# Side-chain changes in a minibinder against RecR

The target was recombination protein RecR from Orientia tsutsugamushi.

Target sequence: MHKDSNIIDELIFSFAQLPGLGNRSARRIVLYLMQDKEVRIKNLNNQLTSVLNNIMECDYCGNLDIVSICNICKHSERDSSTIAVVESVADLWALERSKVFKGWYHVLGKTLSAVSGNDAVNSLKLPKLLNRIREYKVQEIILATNSTIDGQMTAFFVIDYLKDENLKISKLASGIPLGGELDYLDEGTLLAAFKARQSHDLL

Starting binder: GRKIKIYEVYEPVFKFLKKLRSIFKIKWEKKGDKYIVEIEFEEEYGKKLDDIIEYHQEKAEEEEKEKKKKQ

Co-folded model of the target and the binder:
Amino acid sequence: MHKDSNIIDELIFSFAQLPGLGNRSARRIVLYLMQDKEVRIKNLNNQLTSVLNNIMECDYCGNLDIVSICNICKHSERDSSTIAVVESVADLWALERSKVFKGWYHVLGKTLSAVSGNDAVNSLKLPKLLNRIREYKVQEIILATNSTIDGQMTAFFVIDYLKDENLKISKLASGIPLGGELDYLDEGTLLAAFKARQSHDLL
Amino acid sequence: GRKIKIYEVYEPVFKFLKKLRSIFKIKWEKKGDKYIVEIEFEEEYGKKLDDIIEYHQEKAEEEEKEKKKKQ
Repeated sequence: MHKDSNIIDELIFSFAQLPGLGNRSARRIVLYLMQDKEVRIKNLNNQLTSVLNNIMECDYCGNLDIVSICNICKHSERDSSTIAVVESVADLWALERSKVFKGWYHVLGKTLSAVSGNDAVNSLKLPKLLNRIREYKVQEIILATNSTIDGQMTAFFVIDYLKDENLKISKLASGIPLGGELDYLDEGTLLAAFKARQSHDLL
Repeated sequence: GRKIKIYEVYEPVFKFLKKLRSIFKIKWEKKGDKYIVEIEFEEEYGKKLDDIIEYHQEKAEEEEKEKKKKQ
């Protein structure tokens, strides 16, 4: 009977499905956890359960936090005149770690490739973005989508949706590699991209 | 593989499609009150383009309807 090896193998497989992990790394992680199960497995399991029960999407920007209005949107020192539009929470967190941006965010959550037809406006949460722009008299939208074709099409779609608003619309500078994700860039690269950002009208 | 597709669209849709020139090869010709727009793209983007164009075309048609009601 191989029941014990089956549950260990299943756990290794589950970790190997996570982004950035392969079978070798997953095995190392599981072995580490099993070497002190009452501390290592139990603590991990408790933390996963806590996140499962408490994580939610911010009502304003789409960030992930344990409250309905995330810490970024609540923070009174944020520049409410500028919103950076990002594809994912990972991109938002990367910009936050670098501390180069002081405004608000809008997380699309998807690209146009992940949506169908008439659902694009709602799937990218654009009515929420527009309402926020109007309510808080936002002056600038910075497009910080990835430099992939999908990200570029998504950016143009957002620009067109906002075309009748009195807004400055900018894109991050092209120094970010084609196909690159913001999450993998360092602070200096992100700072340069914001400093060199170009007006959509000039592009 | 690459595909070429032709769309007959109202002017607001044409203006949006012109923005995509940085991504796709686009040619156009005005035909009355519409535009004939030829776009060359890799096949994987065909549905995305169709969905985007349909969205903008429906909005353009709705705007024309509302103008006629106010007359």

All structures and binding effects described here, however plausible, were computed rather than measured.

1. Introduced into the starting binder, the first parent, K19Y, L20M, K34R and H56M lowered the predicted affinity. In the parent, Lys19 and Leu20 lay against target Phe156, while Lys19 and His56 made a salt bridge and a hydrogen bond, respectively, to target Asp160. Replacing both polar partners of that carboxylate may have been costly, but the variant could not be placed reliably on the target.

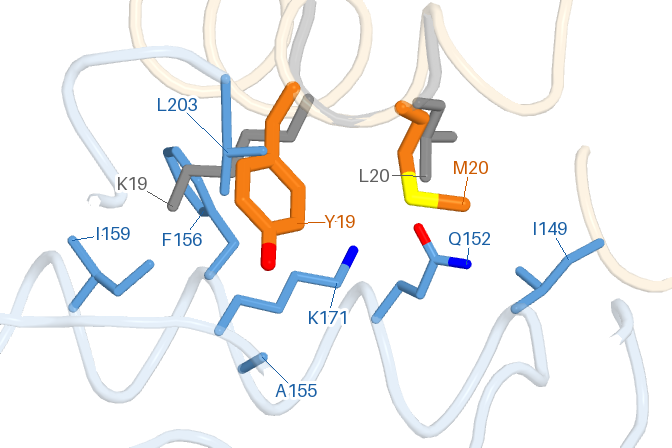
K19Y and L20M near target Phe156 and Ile159, with the parent overlaid on the new pose, old side chains in gray, new ones in orange and target residues in blue. Only one of the repeated predictions is pictured each time, with dashes for its possible hydrogen bonds; the discussion ignores those that don't recur across predictions.

2. With I23Y, K48N, I52L and H56Y, modelled binding came out weaker than for the parent. Binder Ile23 had nestled among target Ile149, Gln152, Met153 and Phe156, and binder Lys48 had paired with target Asp150. Bulky tyrosines might have crowded the interface, though the new pose was too uncertain to single out any change.

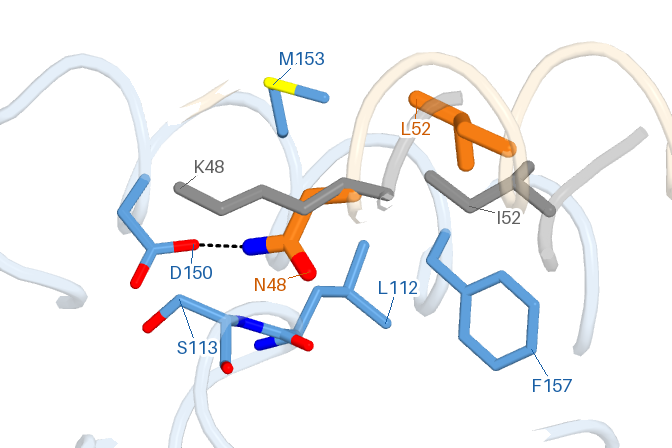
K48N and I52L beside target Leu112, Ser113, Asp150 and Phe157.

3. The variant with I4T and H56K showed a predicted gain in affinity and became the parent. Binder Lys56 rested on target Phe157 as the histidine had, but replaced the hydrogen bond to target Asp160 with a salt bridge. Lysine suits such a spot, offering a hydrocarbon stem to the ring and a positive tip to the acid. It was the likelier contributor, since binder position 4 lay on a strand outside the interface. Binder Tyr55 also shifted from target Phe157 to Gly117 and Asn118.

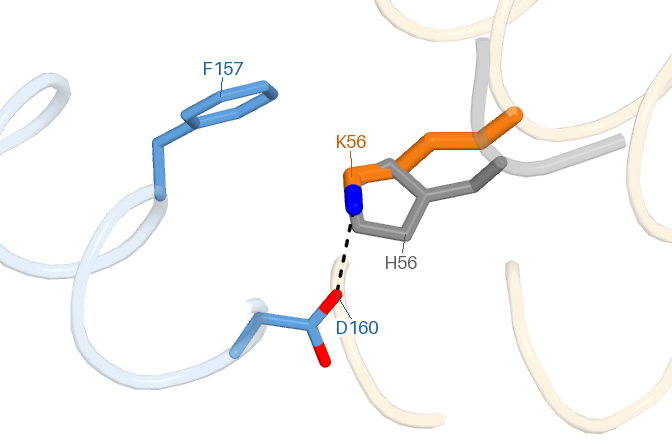
H56K beside target Phe157 and Asp160.

4. Introducing I23L and Y45F compromised the computed affinity. In the binder's first helix, Leu23 lost isoleucine's contact with target Ile149, while in the second, Phe45 still reached that residue. Leucine's different branching may have fitted less well, although the changes were not tested separately. A new hydrogen bond from binder Glu54 to target Asn118 apparently did not compensate.

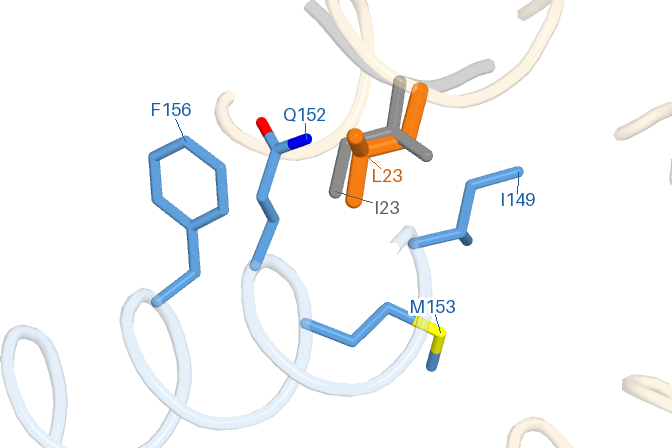
I23L among target Ile149, Gln152, Met153 and Phe156.

5. With K19R, K27R and Y45F, predicted binding was about equal to that of the parent, which was retained. Binder Arg19 traded lysine's packing against target Phe156 and Ile159 for a salt bridge to Asp160 and a hydrogen bond to His200, perhaps an even exchange. Y45F appeared tolerable here, pointing to I23L in round 4. However, binder Ile23 also slipped off target Ile149 this time, so that contact alone did not explain the earlier loss.

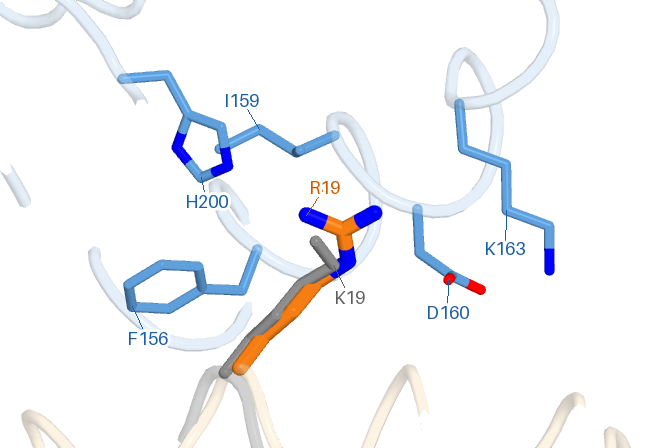
K19R with target Phe156, Ile159, Asp160 and His200.

6. The variant carrying I23Q and Y45D showed a large loss in predicted affinity. Both original binder residues had covered target Ile149, and Ile23 had also met Met153 and Phe156. No dependable pose emerged, but an amide and a carboxylate are costly to strip of water and probably suited this greasy patch poorly.

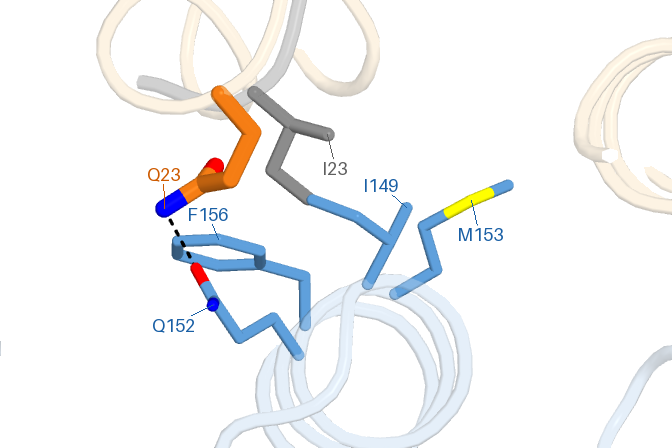
I23Q near target Ile149, Gln152, Met153 and Phe156.

7. Placed in the parent, K19R, K27R and K56A sharply reduced the expected affinity. The complex could not be modelled with confidence, but both arginines had been tolerated in round 5, which implicated K56A. Alanine was probably too short to lean on target Phe157 and had no charge to offer Asp160.

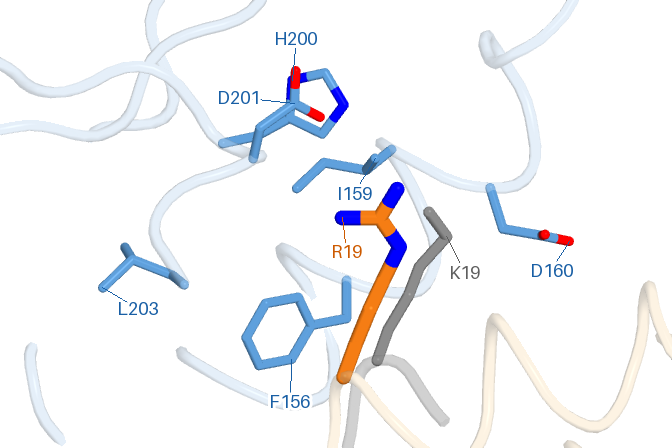
K19R near target Phe156, Ile159, Asp160 and His200.

8. With I52W and Y55T, computed binding came out weaker than for the parent. On the binder's second helix, Ile52 had fitted against target Leu112 and Phe157, and Tyr55 had spread over target Gly117, Asn118 and Val121. Tryptophan may have been too large for the first site and threonine too small for the second, though the variant's placement was uncertain.

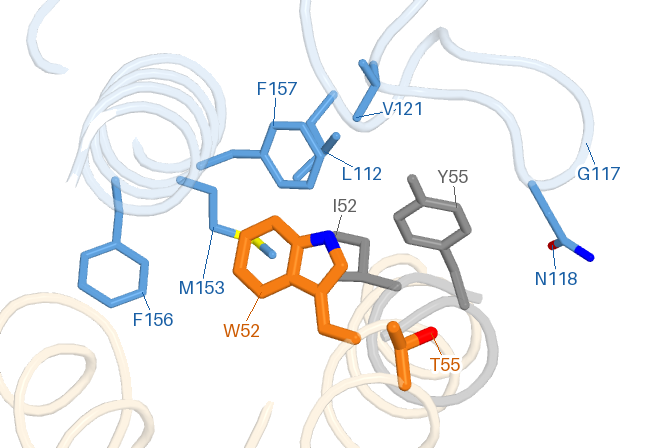
I52W and Y55T with target Leu112, Gly117, Asn118, Val121 and Phe157.

9. Assessed against the target, the F16N, L20M, Y45W and I52F variant showed a steep drop in predicted affinity. Binder Phe16 had contacted target Phe156, Phe157 and Asp160, and a small, polar asparagine would be unlikely to replace that aromatic packing. Larger side chains at binder positions 45 and 52 may have added strain, but without a trustworthy pose the causes stayed unresolved.

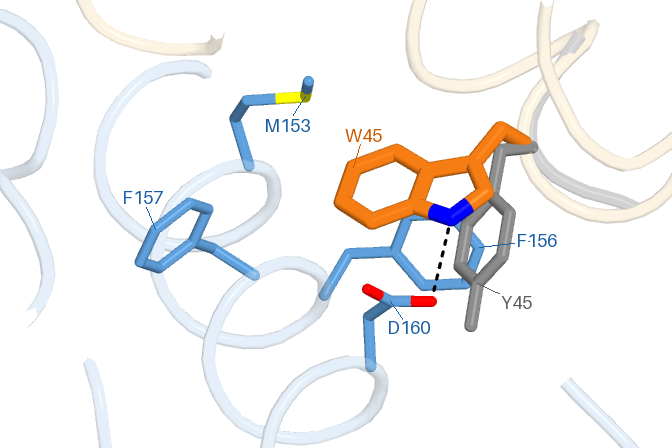
Y45W with target Met153, Phe156, Phe157 and Asp160, the parent overlaid on the new pose.

10. Introduced together, K19R, K48I and K56F severely compromised the modelled affinity. The parent's Lys48 had hydrogen-bonded to the backbone of target Leu112 and Val115, and its Lys56 had paired with target Asp160. Neither nonpolar replacement could do the same. The new geometry was unreliable, but round 7 made position 56 the leading suspect.

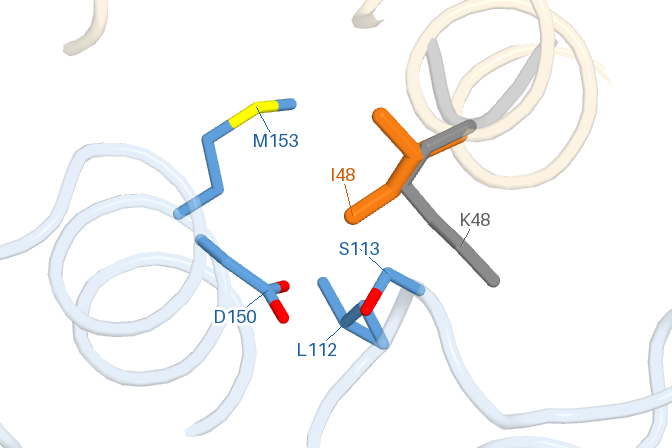
K48I with target Leu112, Ser113, Asp150 and Met153, the parent overlaid on the new pose.

11. With L20F, K48V and K70N, predicted binding came out far stronger than for the parent, and all three changes were carried forward. Binder Phe20 kept leucine's contact with target Phe156 and added Met153. Binder Val48 gave up lysine's hydrogen bonds but stayed against target Leu112 and Ser113, and it too reached Met153. Enclosing this hydrophobic methionine from both helices plausibly drove the gain, although neither change was isolated. Binder position 70 had no lasting contact, and Ile23 drew away from target Ile149 and Phe156.

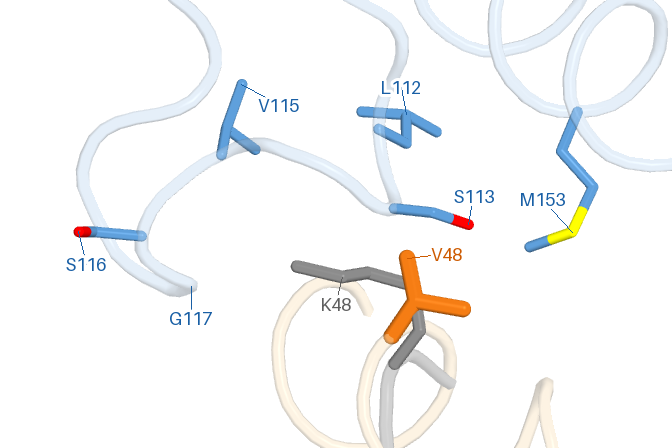
K48V beside target Leu112, Ser113, Val115 and Met153.

12. The variant with K15F, K19Y, I26V and F41M gained computed affinity and became the parent. Of these binder positions, only 19 consistently touched the target, meeting Phe156, Ile159 and Asp160 both before and after. A broad ring may have covered that surface better than lysine, at least with Lys56 serving target Asp160, a pairing absent in round 1. The other changes could have acted indirectly: binder Phe16 and Ile23 regained target Phe156, and Ile23 exchanged target Met153 for Ile149.

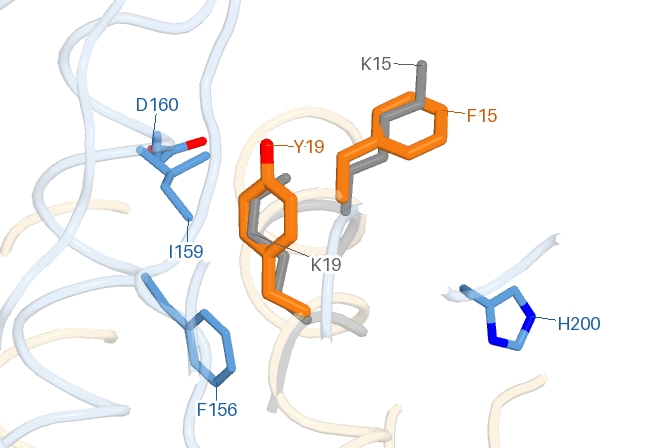
K19Y and K15F with target Phe156, Ile159, Asp160 and His200.

13. Built into this parent, F16N, D51S and K56L greatly lowered the expected affinity. Binder Asp51 had only grazed target Gly117, so the likelier causes were the removal of Phe16 from target Phe156 and Phe157 and the loss of the salt bridge to Asp160. This echoed rounds 9 and 7, again without a well-defined complex.

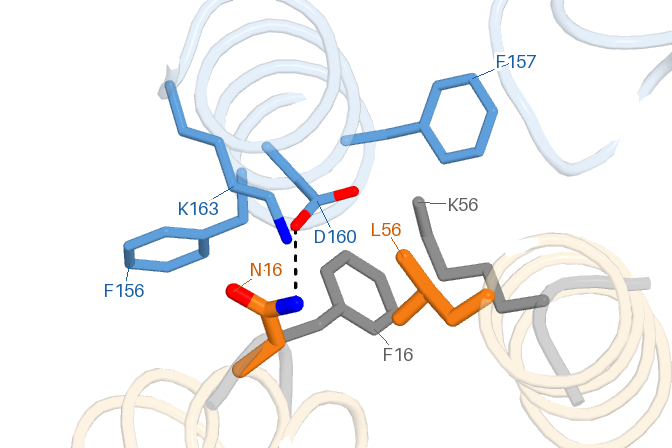
F16N and K56L near target Phe156, Phe157 and Asp160.

14. With F16H, F20V, V48T and I52F, modelled binding came out far weaker than for the parent. The original binder residues had together covered target Leu112, Met153, Phe156 and Phe157. Histidine and threonine added polarity, valine removed bulk and phenylalanine added it. Any of these could have disturbed the hydrophobic core of the interface, and the pose was too doubtful to say which.

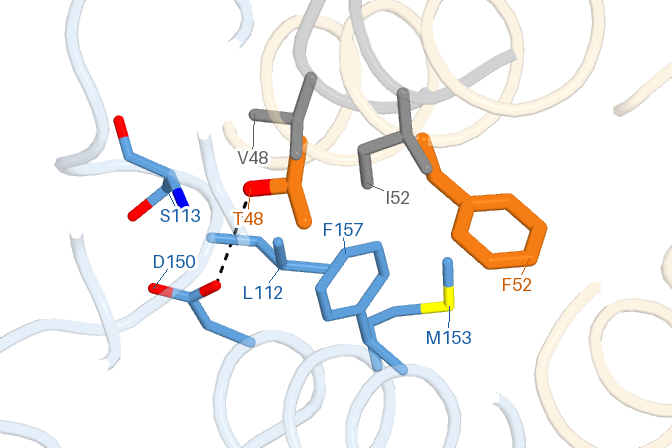
V48T and I52F with target Leu112, Ser113, Met153 and Phe157.

15. The Y19R, K34R and Y45F variant showed a loss in predicted affinity. Binder Arg19 kept tyrosine's neighbors and added a salt bridge to target Asp160 and a hydrogen bond to His200. Binder Phe45 packed as before and Arg34 stayed outside the interface, but Phe16 lost target Phe156. The contacts explained the result only partly. Perhaps the new polar bonds did not repay the cost of ordering and dehydrating a flexible arginine.

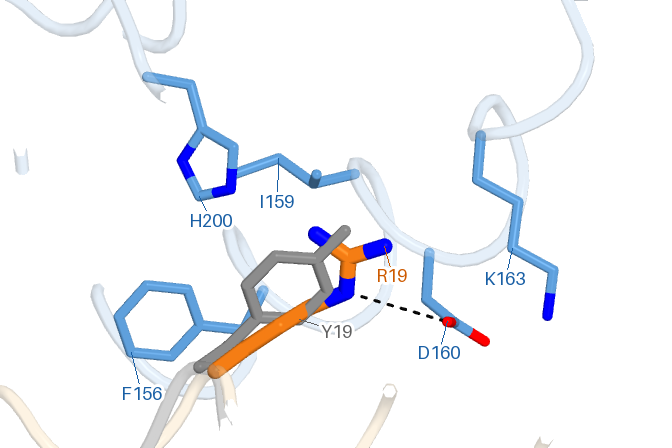
Y19R with target Phe156, Ile159, Asp160 and His200.

The best design came from round 12 and was predicted to bind far better than the starting binder, with a confidently modelled interface. It carried I4T, K15F, K19Y, L20F, I26V, F41M, K48V, H56K and K70N.

Final binder: GRKTKIYEVYEPVFFFLKYFRSIFKVKWEKKGDKYIVEIEMEEEYGKVLDDIIEYKQEKAEEEEKEKKKNQ

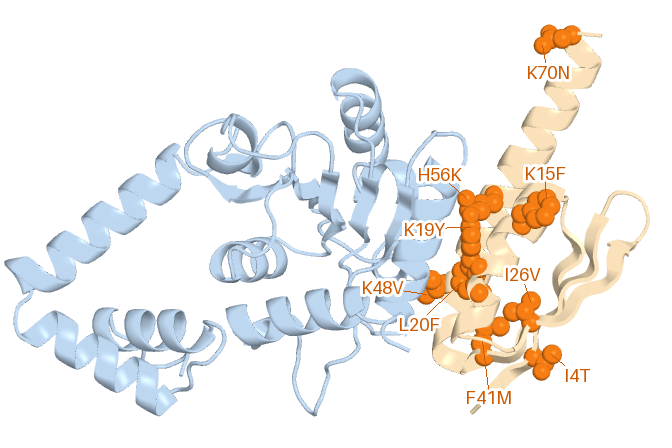
The final complex, with the target in pale blue, the binder in pale orange and side chains that differ from the start as orange spheres.

Against RecR, the predictions favored two helices presenting a closely fitted hydrophobic face to target Leu112, Ile149, Met153, Phe156 and Phe157. On the binder's first helix, that meant aromatic residues at 16, 19 and 20 and isoleucine at 23. On the second, it meant rings at 45 and 55, compact branched side chains at 48 and 52, and lysine at 56 to pair with target Asp160. Binder Phe24 and Leu49 also lined the interface but were never varied.

The predictions disfavored variants with polar replacements at binder positions 16 or 23, an acid at 45, large rings at 52 or an uncharged residue at 56, and arginine at 19 brought no evident benefit despite its polar bonds. Because every round combined changes, each of these single-position preferences remained an inference.